# Designing an antibody Fv against a DUF5017 domain-containing protein from Flavobacteriales

Target sequence: MKIKFLKTIFLLALGSSMVTSCVGDDDYVIPTVFTYAFNEGFETAPTGSGANEVAIALDGWVNFNATSTRLWHARSFSNNIYAEFSSFFSATGSNDEAWLITPAIDLTTTTGEALSFVTKTRFANGNPLTVFIATDYDGTTAGIATATWMPLSFVSPSANDVFVSSGAIDISSINSDNVRIAFKYTGSRAGVTTTLQLDNVKISKN

Starting Fv, with heavy chain (HC) and light chain (LC) each numbered sequentially: VH: EVQLLESGGGLVQPGGSLRLSCAASGFTVIDYHMAWVRQAPGKGLEWVSLLFPGTGTTYYADSVKGRFTISRDNSKNTLFLQMNRLRVEDTAVYFCVRTDVSVETDRTLWGRGTLVTVSS VL: DIQMTQSPSTLSASVGDRVTMTCRASQTESIWFAWYQQKPGKAPKLLIYQDTKLQSGIPSRFSGSGSGTEFTLTISSLQPDDVATYYCQQYDSAMTFGLGTKVEIK

In silico complex, binder last:
């Protein structure tokens, strides 16, 4: 039925079909090359306009200013949404310590993990951004002060108005189901007021 | 009591140089974003330059970049604009501005301006 | 440089008329909008800041509105003292101005 006639044609057709069968290149390219342990592009964050700032409130994210009231907020430019903070507009005499922290990320089932993100500055007058990783953060605003935040080295923009890759940051030594990445903006109205934009927070995996 | 007073405008030939001063009183220049804004006769307002508080990072409009230099003397509480290689198109009233925009208020302060005329 | 498109360039109306003028930002990254009034030989006077907030001492007939890239200044009942040129302005640390709307009485 399916085998007898097909066996004879299959040997001749298998020679031709298997030689011309590029099915193998389809099989290995698509399913496994670009899976991420974490991928946040901010594209579902509601945005404000003008002076109206809409704080990032994505599920599982923590957004908190330890020294004032303004928060990381979403902006849009050229159909792209990104997170932004700038002390330029903060109240006179205020300081900003604004934290944007990922949900809990489970890296116990993956290998070869690397963090990446992009940053852009506008009207830079200093470097306000520090980036951390922790495994003991409890997800509360009070817990920010008690977690063990390990600083990460990354590539910063050397010029304004262009998104620059952080580079690939090797985090593969971290084996936890409660990984948190924190983006901390430190600035003040009379000090560092760099407008900082953050996008495409990703953790790649093997 | 809080005020800005520009000086140093005048007539200058194309290719010449001129230095504008802006004396500030009632506040300390180093603590604020300071700017120069100009207005050509019968035309609109054009931002020229910005000087940040503290470390003194500077920015310039493309039309003046490489020719103009903003600076301050903290001991005299005075902002400056050094204008080199002047062109007829630089003819304008030049305003000294303290920008003071925040989530709560806008206390931006303007001087009354000083006229620069670039003409042969 | 960032350009603000402001319209109309000239507006002529009668005393008591409601008048509006608009401003469109060339880039949405510029965050905060203001409106200035300027009379000949004078420095600009701030009317509206943070898009819609009325500056202290400005008559309540002035109002600002808008969102996204378009912002509007409205004078609810034009007065003779309102004859001036009006500029929109946006902040992103620098001050970027529109070309102005000259308001005249018919």
């Amino acid at each position: 039925m399916k085998i007898k006639f097909l066996k004879t044609i299959f040997l001749l057709a298998l020679g031709s079909s298997m030689v011309t069968s590029c099915v193998g290149d389809d099989d290995y390219v698509i399913p496994t090359v670009f899976t991420y342990a974490f991928n946040e592009g901010f594209e579902t964050a509601p945005t404000g306009s003008g002076a109206n700032e809409v704080a990032i409130a994505l599920d599982g994210w923590v957004n908190f200013n330890a020294t004032s009231t303004r928060l990381w907020h979403a902006r849009s430019f050229s159909n792209n949404i990104y997170a932004e903070f700038s002390s330029f507009f903060s109240a006179t005499g205020s300081n900003d310590e604004a934290w944007l922290i990922t949900p809990a990320i489970d890296l116990t089932t993956t290998t070869g993990e690397a963090l990446s993100f992009v940053t852009k500055t506008r009207f830079a007058n200093g470097n306000p951004l520090t980036v951390f990783i922790a495994t003991d953060y409890d997800g509360t605003t009070a817990g920010i002060a008690t977690a063990t935040w390990m600083p990460l080295s990354f590539v910063s923009p050397s010029a304004n108005d262009v998104f620059v890759s952080s580079g690939a940051i090797d985090i593969s030594s971290i084996n936890s189901d409660n990984v948190r990445i924190a983006f901390k903006y430190t600035g003040s109205r009379a000090g560092v007021t760099t407008t900082l934009q953050l996008d495409n927070v990703k953790i790649s995996k093997n | 009591e809080v005020q800005l007073l520009e000086s140093g405008g005048g007539l200058v030939q194309p290719g010449g140089s001129l230095r504008l001063s802006c004396a500030a009183s009632g506040f300390t220049v180093i603590d604020y974003h300071m700017a120069w804004v100009r207005q050509a006769p019968g035309k609109g307002l054009e931002w020229v330059s910005l000087l940040f508080p503290g470390t003194g990072t500077t920015y310039y409009a493309d039309s003046v970049k490489g020719r103009f230099t903003i600076s301050r003397d903290n001991s005299k509480n005075t902002l400056f604009l050094q204008m080199n290689r002047l062109r007829v198109e630089d003819t304008a009233v030049y305003f000294c501005v303290r920008t003071d925009v925040s989530v709560e208020t806008d206390r931006t302060l303007w001087g009354r301006g000083t006229l620069v005329t670039v003409s042969s | 440089d960032i350009q603000m498109t402001q319209s109309p360039s000239t507006l002529s109306a009668s005393v008591g008329d409601r008048v509006t003028m608009t401003c469109r930002a060339s880039q949405t990254e510029s965050i905060w909008f203001a409106w200035y009034q300027q009379k000949p030989g004078k420095a600009p006077k701030l009317l509206i800041y943070q898009d819609t907030k009325l500056q202290s001492g400005i008559p309540s007939r002035f109002s600002g509105s808008g969102s996204g890239t378009e912002f509007t200044l409205t004078i609810s009942s034009l007065q003779p003292d309102d004859v001036a040129t009006y500029y929109c302005q946006q902040y992103d640390s620098a001050m970027t101005f529109g070309l102005g709307t000259k308001v005249e009485i018919k």

Every structure and binding outcome described here is a computational prediction, not a measurement.

## LC E29W

Problem: What happens when tryptophan replaces a glutamate in CDR-L1?

Solution: The substitution is predicted to destabilize the complex. LC E29 forms salt bridges with target K120 and R122, despite lying near the like-charged D161. Tryptophan still packs against target F77 and R122 but cannot pair with a positive charge, which probably explains the setback. LC T28 also loses its hydrogen bond to the target S76 backbone.

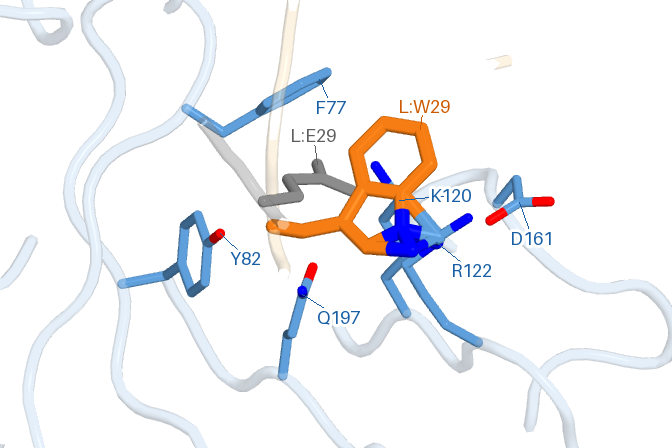
LC E29W near target F77, K120 and R122, with the old side chain gray, the new one orange and target residues blue. The close-ups each come from a single predicted structure, whose polar contacts are dashed; only those that persist from model to model count as bonds in the text.

## LC S93M

Problem: How does methionine compare with this small polar residue in CDR-L3?

Solution: It is predicted to be tolerated, with no clear gain. Both residues rest against target F88 and F123, so the longer side chain finds no new partner. Elsewhere, LC D51 and G68 lose contacts with the target's S49–A51 loop.

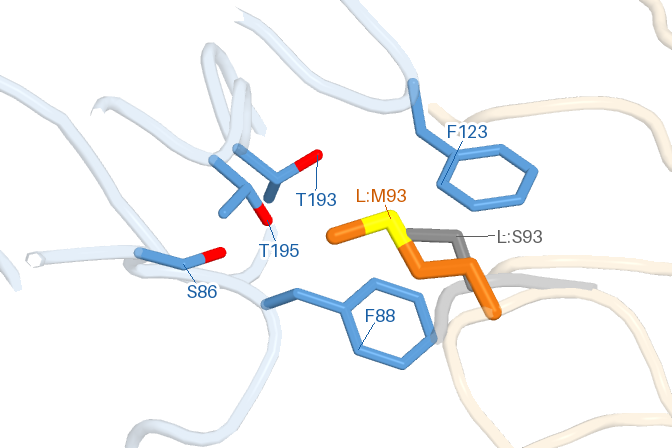
LC S93M beside target F88 and F123.

## HC Y59F

Problem: What follows from removing this CDR-H2 hydroxyl?

Solution: The variant matches the current lead in silico. Phenylalanine keeps the packing on target F123 but gives up hydrogen bonds to target N160 and the A124 backbone. Those bonds seem to add little, perhaps because water can satisfy the same groups.

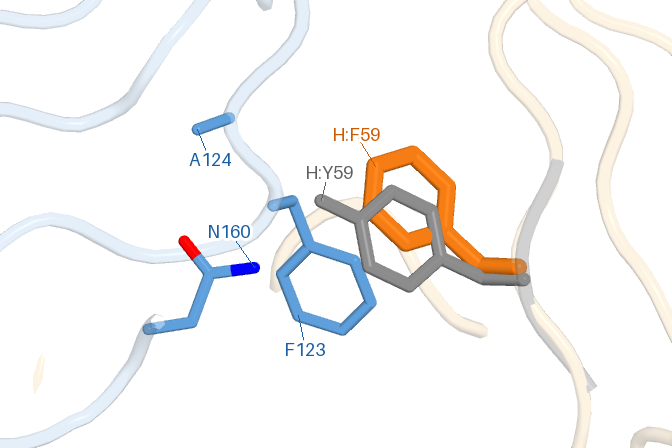
HC Y59F with target F123, A124 and N160.

## HC V101R

Problem: How does arginine fare in place of valine in CDR-H3?

Solution: This substitution is predicted to be damaging. The backbone hydrogen bond to target R189 survives, but valine's packing on target F89 disappears, as do some LC T28 and D51 contacts. A long, positive side chain is probably a poor match for a site bordered by an aromatic ring and another arginine.

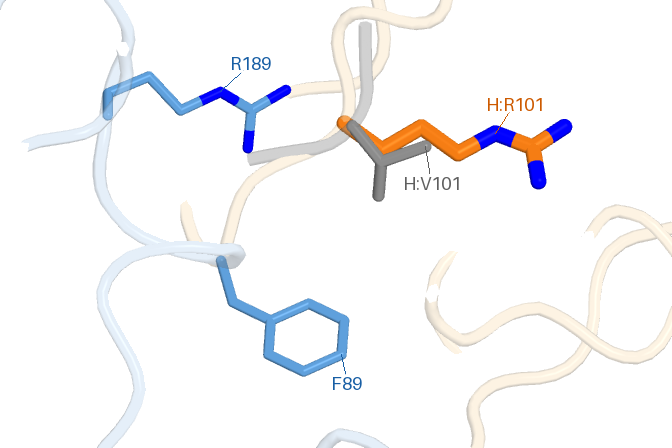
HC V101R next to target F89 and R189.

## LC D51P

Problem: What does proline do at this CDR-L2 position?

Solution: Predicted stability stays about the same. LC D51 lies against target G50 and A51 and hydrogen-bonds to the A51 backbone, whereas proline makes no lasting contact. The backbone hydrogen bond from LC G68 to target S49 also goes, suggesting that these contacts contribute little.

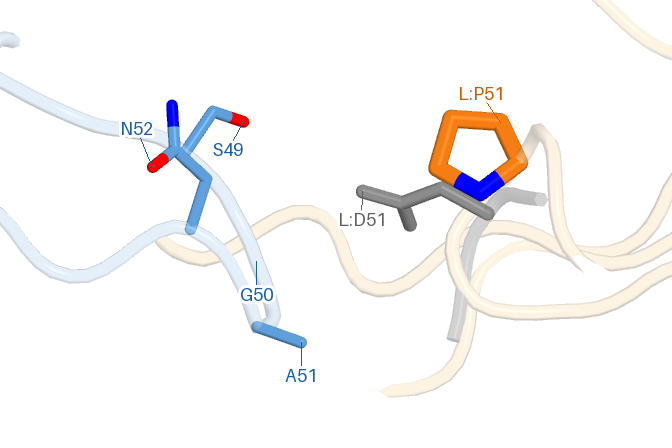
LC D51P by target S49, G50 and A51.

## LC D92N

Problem: What is the effect of turning a CDR-L3 aspartate into its amide?

Solution: The variant underperforms in silico. Asparagine preserves the packing on target F123 but loses the salt bridge to target R122. Since the side chains are nearly the same size, the missing charge is the likely cause.

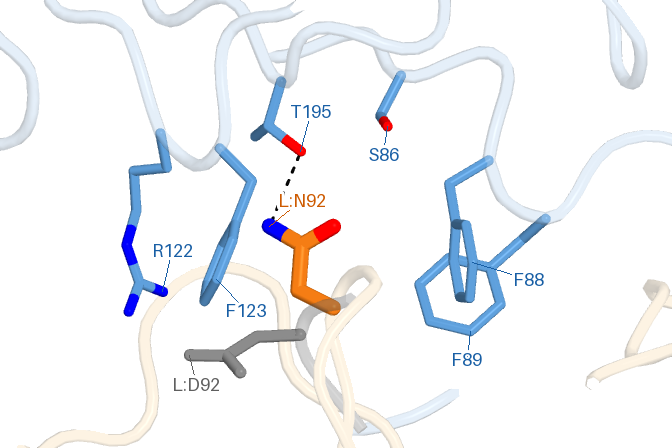
LC D92N with target R122 and F123.

## LC Q50L

Problem: How does leucine compare with glutamine in CDR-L2?

Solution: The exchange is predicted to be neutral. Either side chain packs on target A51, whose small methyl group probably offers leucine little extra to bury. Contacts shift at LC E29, D51, G68 and Y91 without a net effect.

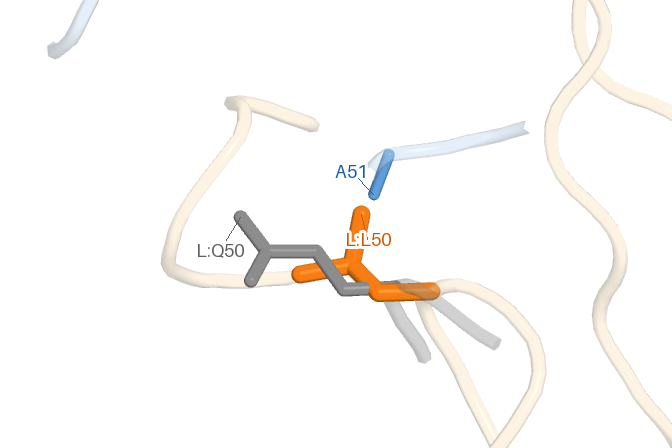
LC Q50L beside target A51.

## LC I31V

Problem: What comes of shortening this CDR-L1 side chain by a carbon?

Solution: Valine is predicted to be tolerated. LC I31 packs on target F89 and makes backbone hydrogen bonds with target G50 and A51, while valine only grazes target G50 and R122. The unchanged outcome suggests that the interface depends little on this position. None of the substitutions so far is kept.

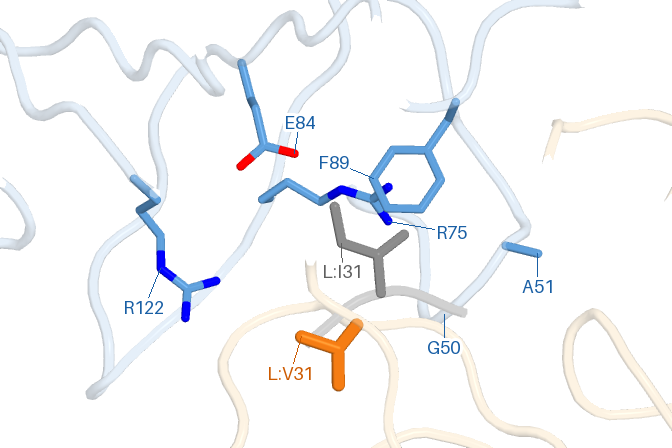
LC I31V near target G50, A51, F89 and R122.

## HC H33W

Problem: How does a larger ring fare in CDR-H1?

Solution: Tryptophan is predicted to destabilize the complex. Like histidine, it packs on target F88 and T193, and it also reaches target R189. The contacts alone do not explain the loss, though the bulkier ring may fit this space less comfortably.

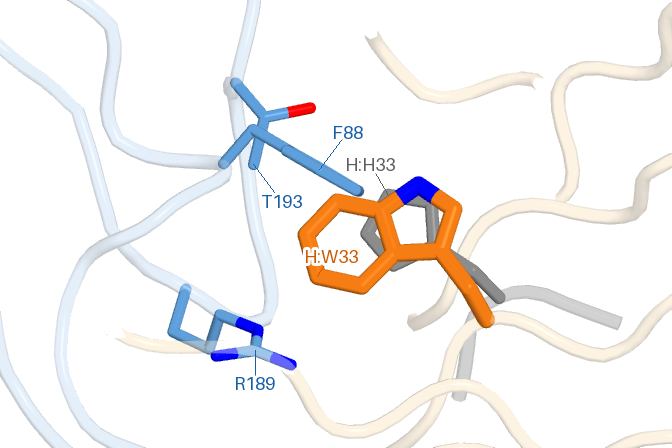
HC H33W among target F88, R189 and T193.

## LC D51E

Problem: What happens if this CDR-L2 acid is lengthened?

Solution: The variant performs on a par with the current lead in silico. Glutamate reproduces aspartate's packing on target G50 and A51 and its hydrogen bond to the A51 backbone. With proline also accepted, the position appears permissive.

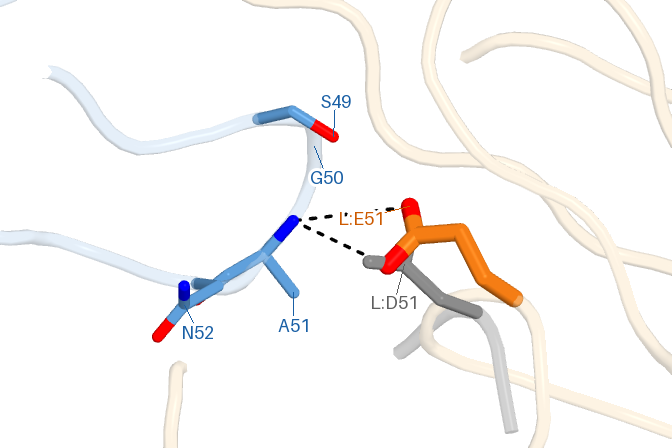
LC D51E alongside target G50 and A51.

## LC D92Q

Problem: How does a longer amide compare with aspartate in CDR-L3?

Solution: Glutamine is predicted to be damaging. It stays against target F123 and hydrogen-bonds to target R122 and T195, but the salt bridge is gone. Both amides fall short here, which suggests that neutral hydrogen bonds cannot replace a negative charge facing target R122.

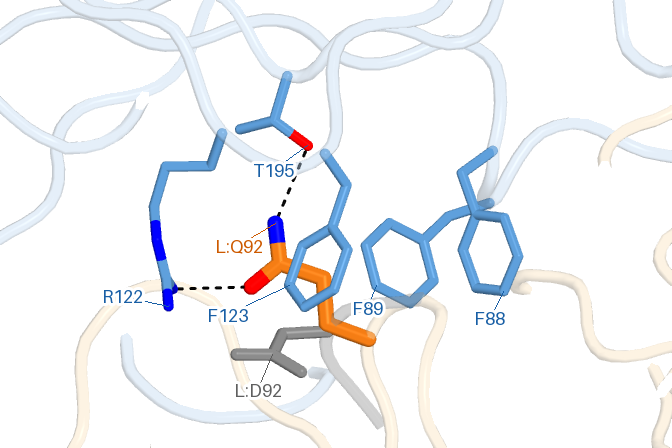
LC D92Q with target R122, F123 and T195.

## HC V101P

Problem: What is the effect of proline in place of this CDR-H3 valine?

Solution: The substitution is predicted to stabilize the complex, and the variant becomes the current lead. Valine packs on target F89, and proline packs on both F88 and F89, although the backbone hydrogen bond to target R189 is not seen in this model. LC E29 gains a hydrogen bond to target Q197. Proline's compact, nonpolar ring suits aromatic neighbors and may hold the loop in a shape that fits them.

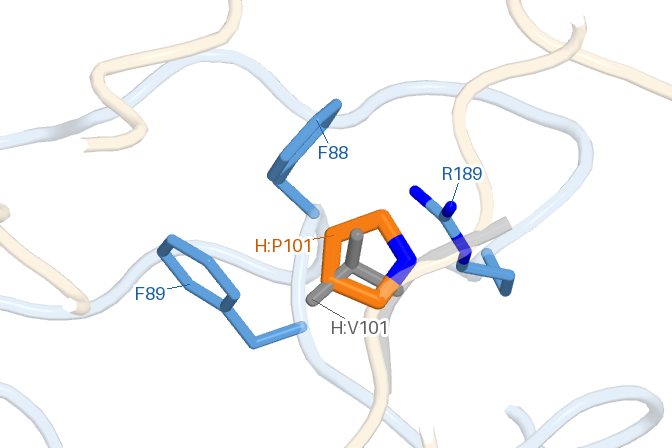
HC V101P against target F88, F89 and R189.

## LC Q27E

Problem: What does a negative charge do at this CDR-L1 position?

Solution: It leaves the predicted stability essentially unchanged and is not kept. Glutamate lies against target F77 just as glutamine does and forms no salt bridge, so the charge apparently has nothing to act on.

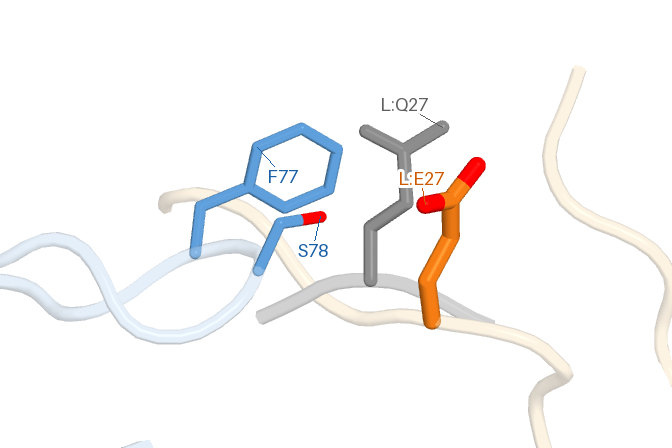
LC Q27E beside target F77 and S78.

## LC W32F

Problem: How does a smaller aromatic residue fare in CDR-L1?

Solution: Phenylalanine is predicted to be severely damaging. It keeps tryptophan's partners, target A51 and F89, and adds G50, but the surrounding interface rearranges. LC Y91 loses its packing on target F89, HC L50 loses target F123, and LC E29 comes near the like-charged target E84. New contacts from HC Y32 and D100 to target T92 do not compensate. Tryptophan's broad ring may be needed to seat the whole Fv.

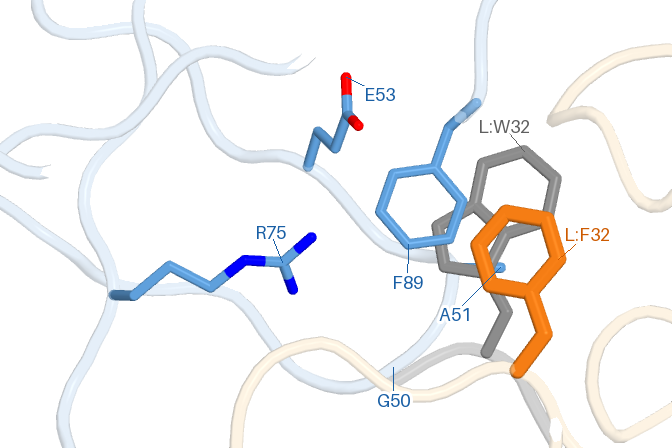
LC W32F near target G50, A51 and F89.

## HC T99E

Problem: What follows when glutamate replaces threonine at the base of CDR-H3?

Solution: This variant outperforms the current lead in silico and takes its place, with HC P101 retained. Both residues only brush target F88 and R189, and HC L50 loses its packing on target F123, so direct contacts do not account for the gain. Longer-range attraction to target R189 is possible, but no new salt bridge appears.

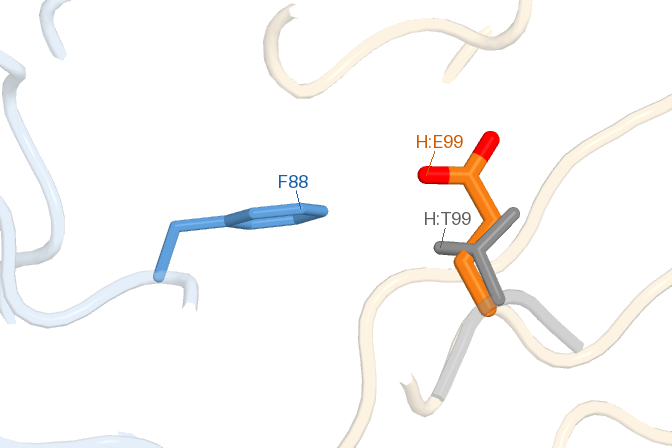
HC T99E near target F88.

## HC S102W

Problem: How does tryptophan compare with serine in CDR-H3?

Solution: The variant underperforms in silico and is dropped. Serine only skims target F89, S90, A91 and R189. Tryptophan packs on target A91, but neighboring HC V103 loses its packing on target R70 and A91 and its backbone hydrogen bond to F89. The large ring probably pushes that part of the loop away.

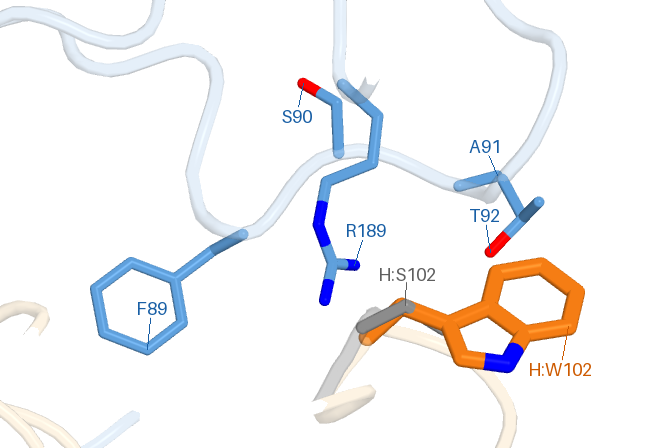
HC S102W by target F89, S90, A91 and R189.

## HC P101V

Problem: What happens if valine returns to this CDR-H3 position now that HC E99 is present?

Solution: The reversal is predicted to destabilize the complex, so proline stays. In these models both residues pack on target F88 and F89 and make a backbone hydrogen bond to target R189, but with valine, HC V103 loses its packing on target A91. Proline's advantage therefore seems to lie more in shaping the loop than in contacts of its own.

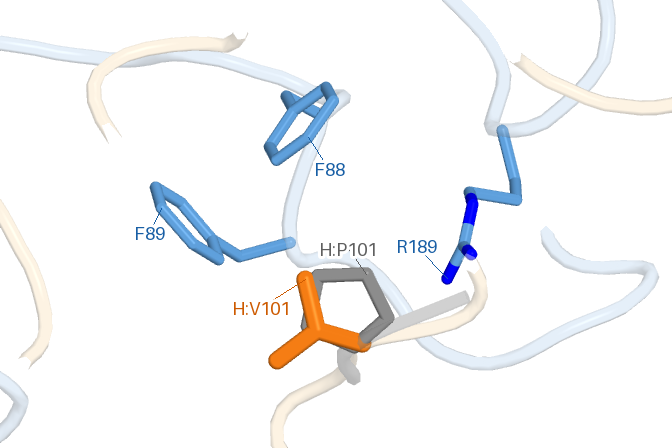
HC P101V with target F88, F89 and R189.

## The resulting design

The best design carries HC T99E and HC V101P. It outperforms the starting Fv in silico, and its interface is modelled with confidence.

Final sequence: VH: EVQLLESGGGLVQPGGSLRLSCAASGFTVIDYHMAWVRQAPGKGLEWVSLLFPGTGTTYYADSVKGRFTISRDNSKNTLFLQMNRLRVEDTAVYFCVREDPSVETDRTLWGRGTLVTVSS VL: DIQMTQSPSTLSASVGDRVTMTCRASQTESIWFAWYQQKPGKAPKLLIYQDTKLQSGIPSRFSGSGSGTEFTLTISSLQPDDVATYYCQQYDSAMTFGLGTKVEIK

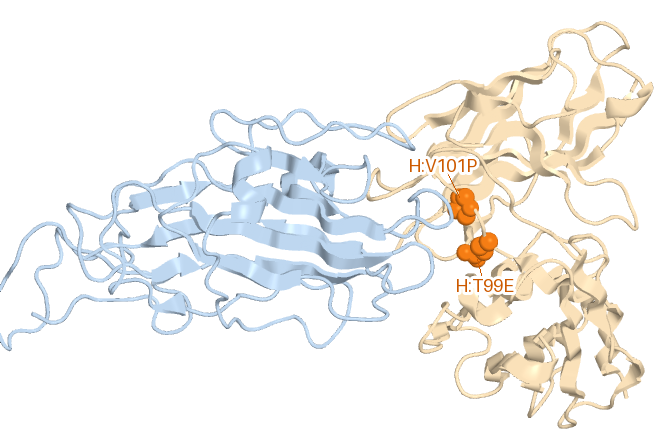
The final complex, with the target pale blue, the binder pale orange and the side chains that differ from the start as orange spheres.

## What the predictions favor against this target

The predictions favor negative charge facing target R122, supplied by LC E29 and D92. Around target R189, they favor glutamate at HC 99, beside the salt-bridging HC D100, although the reason for its benefit is uncertain.

Target F88 and F89 appear to anchor the nonpolar interface. The preferred partners are tryptophan at LC 32, where shrinking the ring carries the largest predicted cost, proline at HC 101 and histidine at HC 33. A small residue at HC 102 seems to keep HC V103 against the target.

LC 27, 31, 50, 51 and 93 and HC 59 accept the substitutions tried, without predicted gain. The models argue against neutralizing LC E29 or D92, placing arginine at HC 101, and introducing tryptophan at HC 33 or 102.